# Mutating an antibody Fv against the ABL-1 SH3 domain

The target was the SH3 domain of the tyrosine-protein kinase ABL-1 from Caenorhabditis elegans.

Target sequence: SSAPLFVALYDFHGVGEEQLSLRKGDQVRILGYNKNNEWCEARLYSTRKNDASNQRRLGEIGWVPSNFIAPYNS

Starting binder: VH: QITLKESGPTLVKPTQTLTLTCTFSGFGKSQKKGTVSWIRQPPGKALEWLALIPYIDDKSNNPSLKSRLTVTKDTSKNQVVLTMTNMDPVDTATYYCARLFKKSQREYWGQGTLVTVSS VL: DIQMTQSPSSLSTSVGDRVTITCRASQGIYERLAWYQQKPGKAPKLLIYESSILQSGVASRFSGSGSGTDFTFTISSLQPEDVATYFCQQRRFNLRTFGQGTKLEIK

Co-folded model of the target and the binder:
Amino acid sequence: SSAPLFVALYDFHGVGEEQLSLRKGDQVRILGYNKNNEWCEARLYSTRKNDASNQRRLGEIGWVPSNFIAPYNS
Amino acid sequence: QITLKESGPTLVKPTQTLTLTCTFSGFGKSQKKGTVSWIRQPPGKALEWLALIPYIDDKSNNPSLKSRLTVTKDTSKNQVVLTMTNMDPVDTATYYCARLFKKSQREYWGQGTLVTVSS
Amino acid sequence: DIQMTQSPSSLSTSVGDRVTITCRASQGIYERLAWYQQKPGKAPKLLIYESSILQSGVASRFSGSGSGTDFTFTISSLQPEDVATYFCQQRRFNLRTFGQGTKLEIK
């Protein structure tokens, strides 16, 4: 089965090659957590269709703060 | 120019402790924080992952099930250090360090260093 | 601990043939699987990550699929430069485990 699906609660401006930028409402797959669980490794699954630069970012992986995302339930 | 280089002894005796240093250059200060892994390969055999230290964790940890491994990082020196205790001839292998960057998924590998464990 | 079982251990086939290599994980790893190519005397090269995503600069004849425990790596039409040993690697939970490798040769 696929990694769990979460949704961004807020915009997050990721820094550099290691952090994943998100816009509120983006959906991500959760791949893991860091040692203290304050950061999660996420893969961008969906983003706003009217934002071509973000559409090119689908599939990107990076760290996001764990409290910026929540489980996506129907 | 982006490079990784493993340094340390090439010959150790059984029971001694191996210390290997992976030094990175060409990554710039803002890119020092990629995930670093250590991997070894005995001659003619399969790759074996030893340890990793994720970008987001600042502390060294011991990911080995055998408690023989310690990995620490010093971001000010662009170095990651592997310490492996109680070396045995079966630990003879080429040791690699590698660096993975999350967004690009680019990997940079050192050329490897052969460590021979012999009396 | 997650163990990876890779098969076959070696394979000899002809240029132009389709090559299939499989890996099975001892427990579910979602899509967290990578495929590496290693030529003699060289460090491994990442070809595929997250089960099916081709790394930049990798030829389109390489592909991967699978999720959970069963994964497949395919070379659609074998080329002479593809002679190498291939390894899968699971990447779940900040742990990594390589498969035993598949040595690929041309008849």

The site combined target strands bearing L31, W39, E41, R43, I61 and W63 with loops around S2, E17 and N34. Numbering is sequential along each chain, and binder residues are labelled VH or VL. All structures and binding effects here were predicted by computation, not measured in a laboratory.

Each candidate was compared with the baseline, the best design up to that point.

## VH T35K

VH T35, in CDR-H1, only grazed target E18. With lysine there, the predicted interaction lost much of its strength. The candidate could not be placed reliably on the target, perhaps because a long, charged side chain did not fit.

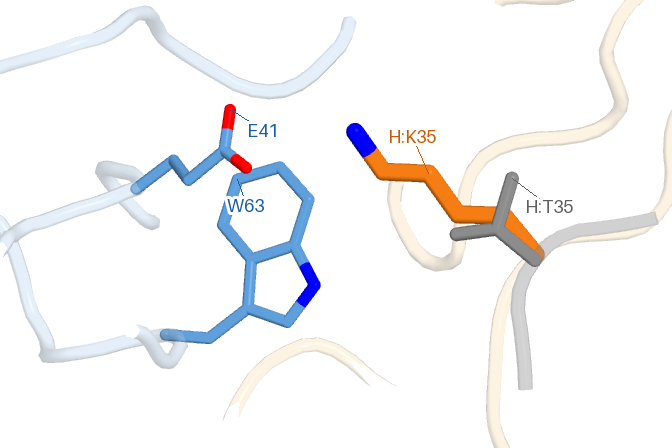
VH T35K laid onto the baseline pose, with the old side chain gray, the new one orange, and target E41 and W63 blue. Throughout, dashed lines are the polar contacts of just the one model drawn; only those that persist from model to model count as bonds in the text.

## VL R32K

VL R32, in CDR-L1, lay against target L31 and formed a salt bridge with E41. The lysine candidate was predicted to bind far worse. No dependable pose emerged. Since lysine kept the charge, arginine's reach or flat guanidinium group probably mattered.

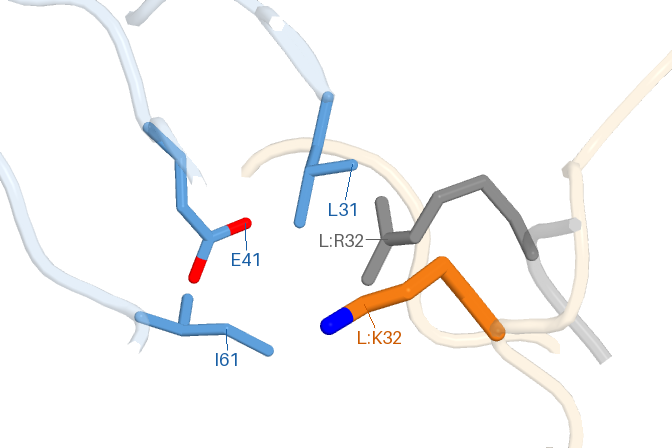
VL R32K beside target L31, E41 and I61.

## VH K103Y

VH K103, in CDR-H3, rested on target E17, hydrogen-bonded to the G16 backbone and paired its own backbone with those of E17 and I61. Predicted affinity with tyrosine was far lower. The binding geometry became uncertain, suggesting that the ring disturbed this close fit.

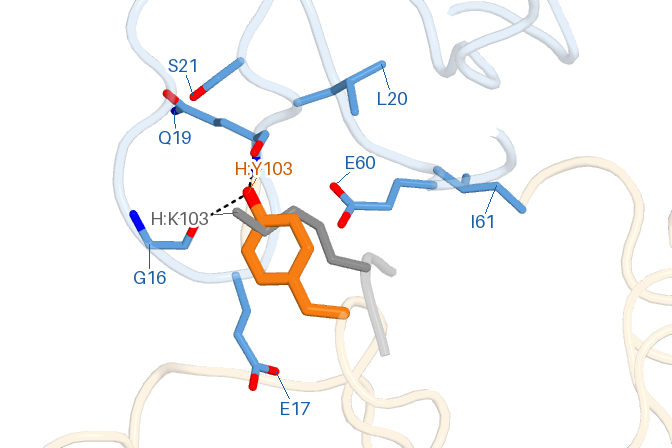
VH K103Y among target residues including G16, E17, E60 and I61.

## VL E31L

VL E31, in CDR-L1, hydrogen-bonded to target S2 and the A3 backbone and formed a salt bridge with R43. With leucine, computed affinity came out behind the baseline. Leucine merely brushed target S1 and R43, and the missing polar bonds likely explained the loss.

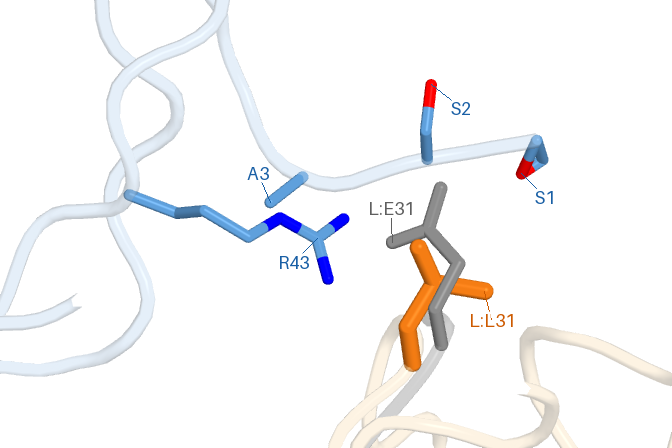
VL E31L beside target S1, S2, A3 and R43.

## VH K102L

VH K102, in CDR-H3, sat among target E18, E41, I61 and W63, with a salt bridge to E41. Substituting leucine was expected to tighten binding, and this candidate became the baseline.

Leucine kept those neighbours and a backbone hydrogen bond to target E18, and also reached G62. Target E41 lost its salt bridges to both this position and VL R32. A branched nonpolar side chain apparently suited the surface around target I61 and W63 well enough to outweigh that cost.

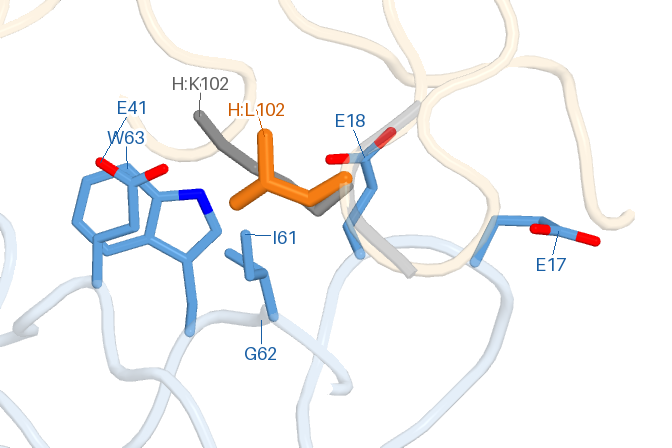
VH K102L among target E18, E41, I61, G62 and W63.

## VL E50R

VL E50, in CDR-L2, formed a salt bridge with target R43 and leaned on I61. The arginine candidate lost a great deal of predicted affinity. It had no reliable pose, plausibly because two positive charges now faced each other.

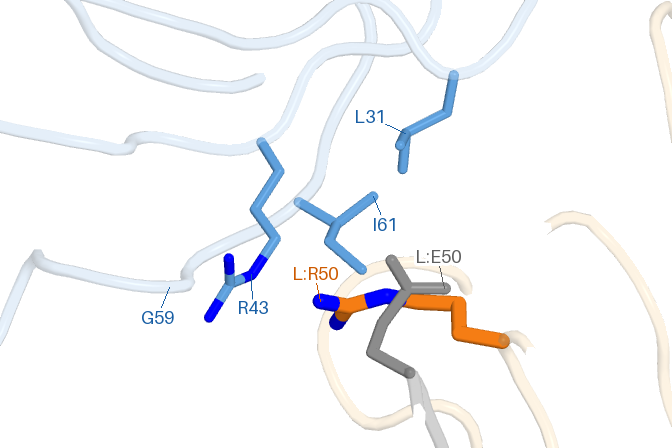
VL E50R near target L31, R43, G59 and I61.

## VH S30N

VH S30, in CDR-H1, made only glancing contact with target E17. With asparagine, the modelled interaction kept roughly its strength, so the baseline stood. Asparagine found no lasting partner and VH L102 lost its packing against target E18, neither at any evident cost.

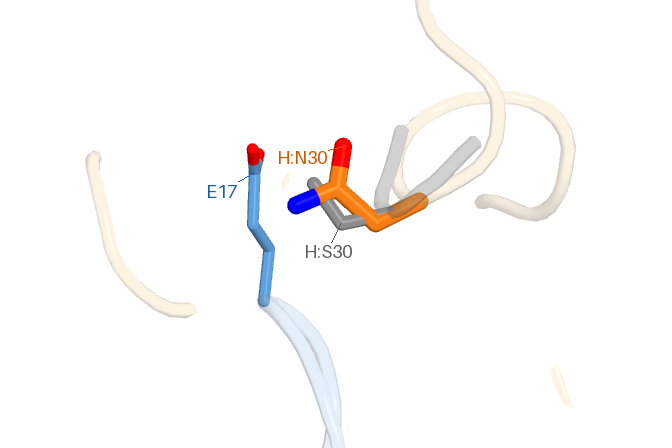
VH S30N near target E17.

## VH K103Y alongside VH L102

In the baseline carrying VH L102, VH K103 touched target E17 and E60 and paired with the E17 and I61 backbones. The tyrosine candidate was again predicted to bind far worse. The ring still touched E17 and E60, but both backbone bonds were gone. A side chain can affect main-chain bonding, here probably by pushing the loop out of position.

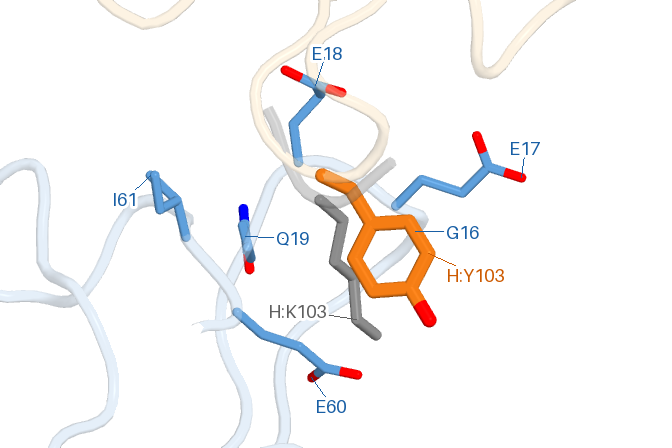
VH K103Y near target E17, E18, E60 and I61.

## VL Y30A

VL Y30, in CDR-L1, lay along target S2, A3 and P4. Predicted affinity with alanine was similar, and the mutation was not retained. Alanine made no persistent contact, which suggested that packing against this possibly flexible chain end contributed little.

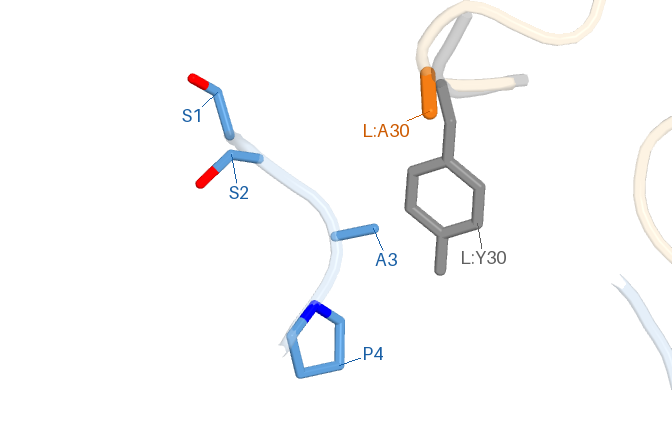
VL Y30A beside target S1, S2, A3 and P4.

## VH F101R

VH F101, in CDR-H3, rested against target E17. With arginine, computed affinity came out about even, leaving the baseline unchanged. Arginine only skimmed target E17 and E18, while VH I56 lost its packing against W63. Placing a positive charge near these acids did not produce a salt bridge.

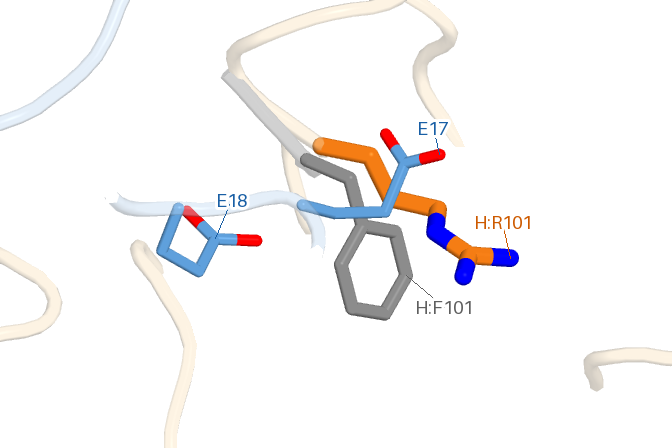
VH F101R beside target E17 and E18.

## VL I53F

VL I53, in CDR-L2, had no consistent contact with the target. Phenylalanine was expected to make binding tighter, and it joined VH K102L in the baseline.

The ring settled against target R43 and G59, probably offering a broad face that isoleucine lacked. VL E50 also gained packing against R43, and VH Q31 gained a hydrogen bond and packing with target E17, although VL N94 lost its bond to the target Y33 backbone.

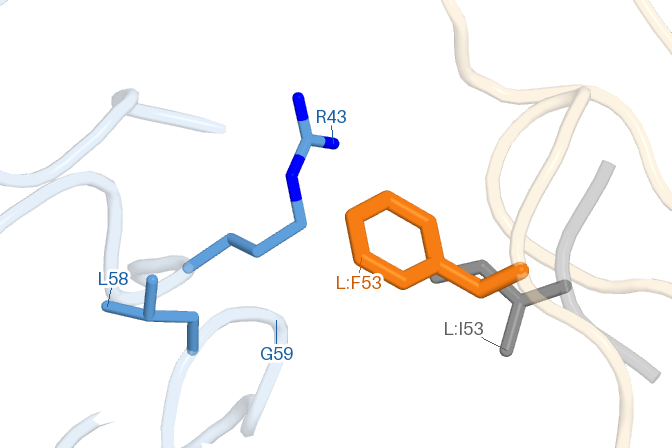
VL I53F beside target R43, L58 and G59.

## VH I56F

VH I56, in CDR-H2, nestled against target N34, W39 and W63. The phenylalanine candidate gained predicted affinity and became the baseline.

The partners were unchanged, so the larger aromatic side chain likely fitted the tryptophans better. Elsewhere, VH D58 gained a hydrogen bond to the target K35 backbone, and VH Q31 let go of target E17.

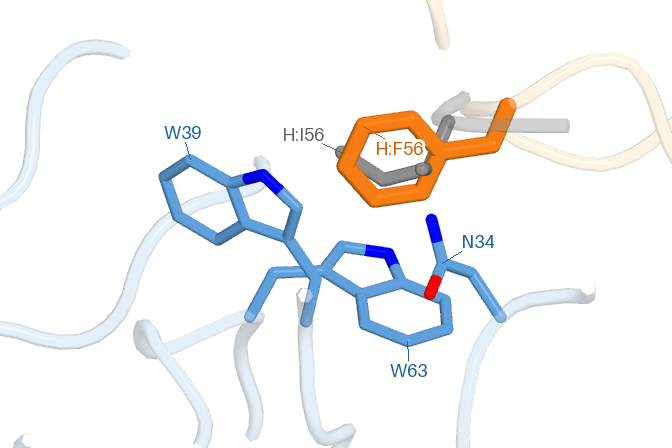
VH I56F beside target N34, W39 and W63.

## VL F53G

VL F53 lay against target R43 and G59. With glycine, the modelled interaction lost strength. Those contacts vanished, as did the packing of VL E50 on target R43, VL Y49 on I61 and VH K103 on E60. New contacts from VH Q31 and VL R32 evidently did not compensate. The ring may have helped seat its neighbours.

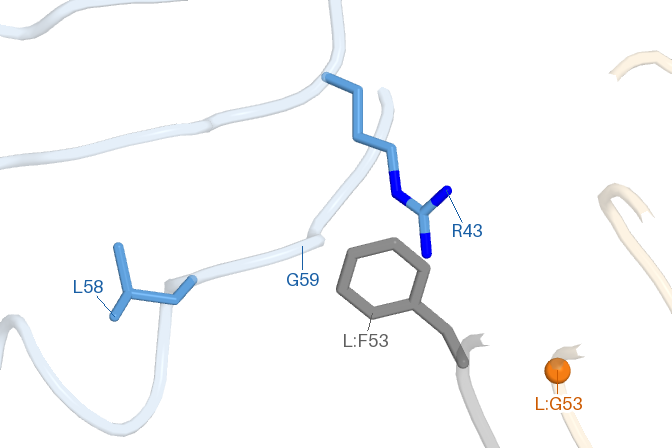
VL F53G near target R43, L58 and G59.

## VH F101Y

VH F101 still leaned on target E17. The tyrosine candidate was predicted to bind about equally and was not carried forward. Its ring made the same contact, and the hydroxyl apparently added nothing useful.

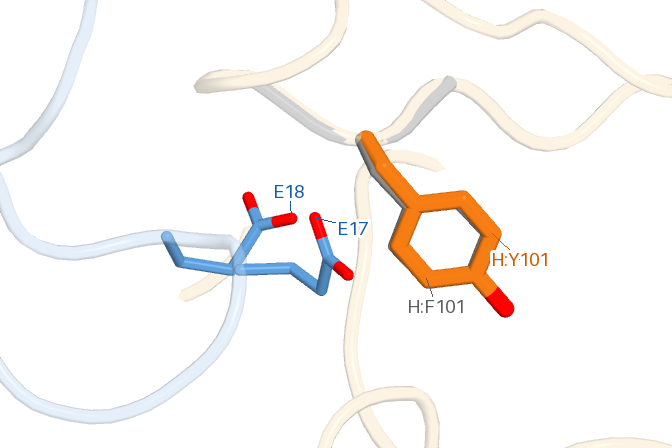
VH F101Y beside target E17 and E18.

## VH F56Q

VH F56 contacted target N34, W39 and W63. Predicted affinity with glutamine was lower. Glutamine touched the same residues, but VH Y55 lost its hydrogen bond to target Q19. A flexible polar amide was probably a poorer match for the tryptophans than a ring.

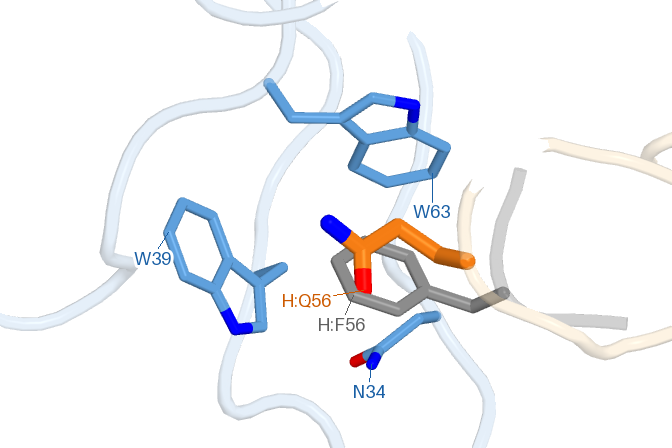
VH F56Q beside target N34, W39 and W63.

## VL F53H

Histidine replaced VL F53, which packed against target R43 and G59. Computed affinity came out behind the baseline. Histidine scarcely reached either residue, and VH S104 lost its hydrogen bond to target E17, although VH Q31 and VL R32 gained hydrogen bonds. The smaller, more polar ring seemed a poorer partner for arginine.

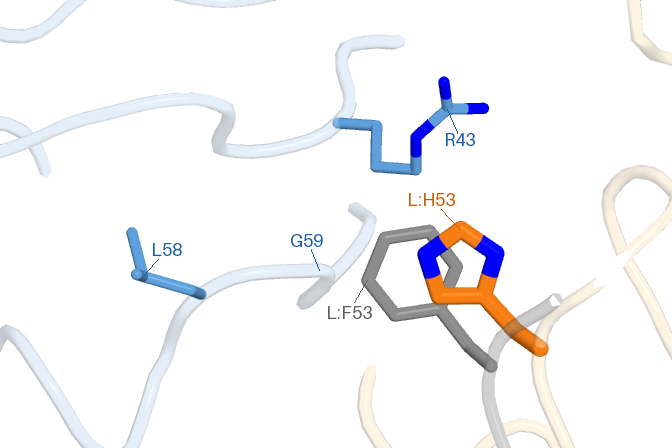
VL F53H near target R43, L58 and G59.

## VH S30R

VH S30 now shared a backbone-to-backbone hydrogen bond with target E17. Introducing arginine was expected to make little difference to binding, and the baseline stood. The new residue held no stable contact, so that bond appeared dispensable.

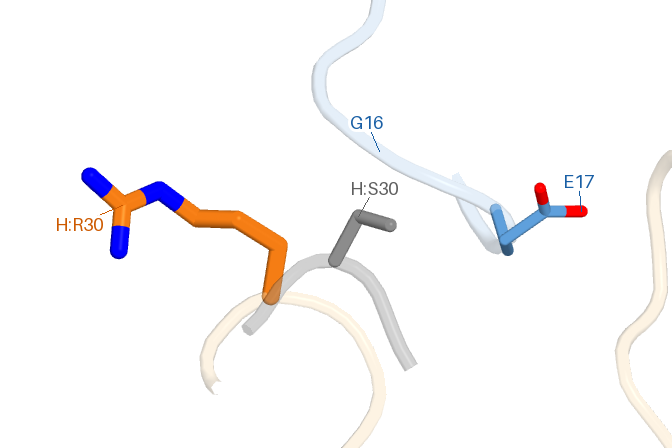
VH S30R near target G16 and E17.

## The design with VH I56F/K102L and VL I53F

The best design carried VH I56F/K102L and VL I53F. It was predicted to bind far better than the start, with a confidently modelled interface.

Final binder: VH: QITLKESGPTLVKPTQTLTLTCTFSGFGKSQKKGTVSWIRQPPGKALEWLALIPYFDDKSNNPSLKSRLTVTKDTSKNQVVLTMTNMDPVDTATYYCARLFLKSQREYWGQGTLVTVSS VL: DIQMTQSPSSLSTSVGDRVTITCRASQGIYERLAWYQQKPGKAPKLLIYESSFLQSGVASRFSGSGSGTDFTFTISSLQPEDVATYFCQQRRFNLRTFGQGTKLEIK

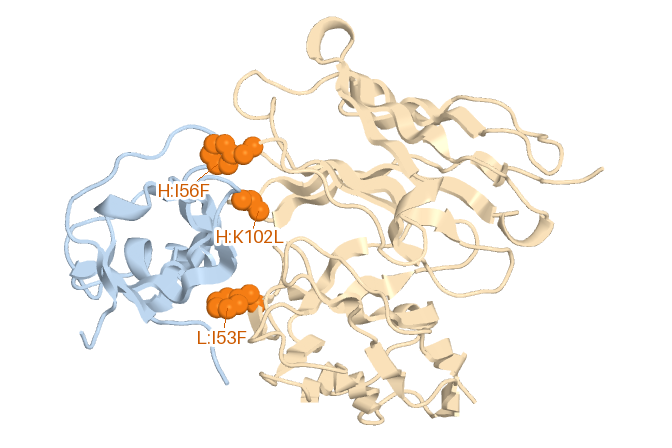
The whole final complex, with the target pale blue, the binder pale orange and the side chains changed from the start as orange spheres.

## What this target wanted from a binder

The predictions favored nonpolar packing at three positions: leucine at VH 102 against target I61, G62 and W63, phenylalanine at VH 56 against W39 and W63, and phenylalanine at VL 53 against R43 and G59. They also favored keeping VL E31 and VL E50 beside target R43, VL R32 near E41, and VH K103 with its backbone bonds to E17 and I61.

They argued against lysine at VH 35 or VL 32, tyrosine at VH 103, glutamine at VH 56, glycine or histidine at VL 53, and removing or reversing the negative charges facing target R43. VH 30, VH 101 and VL 30 tolerated the substitutions tried, with no clear predicted gain.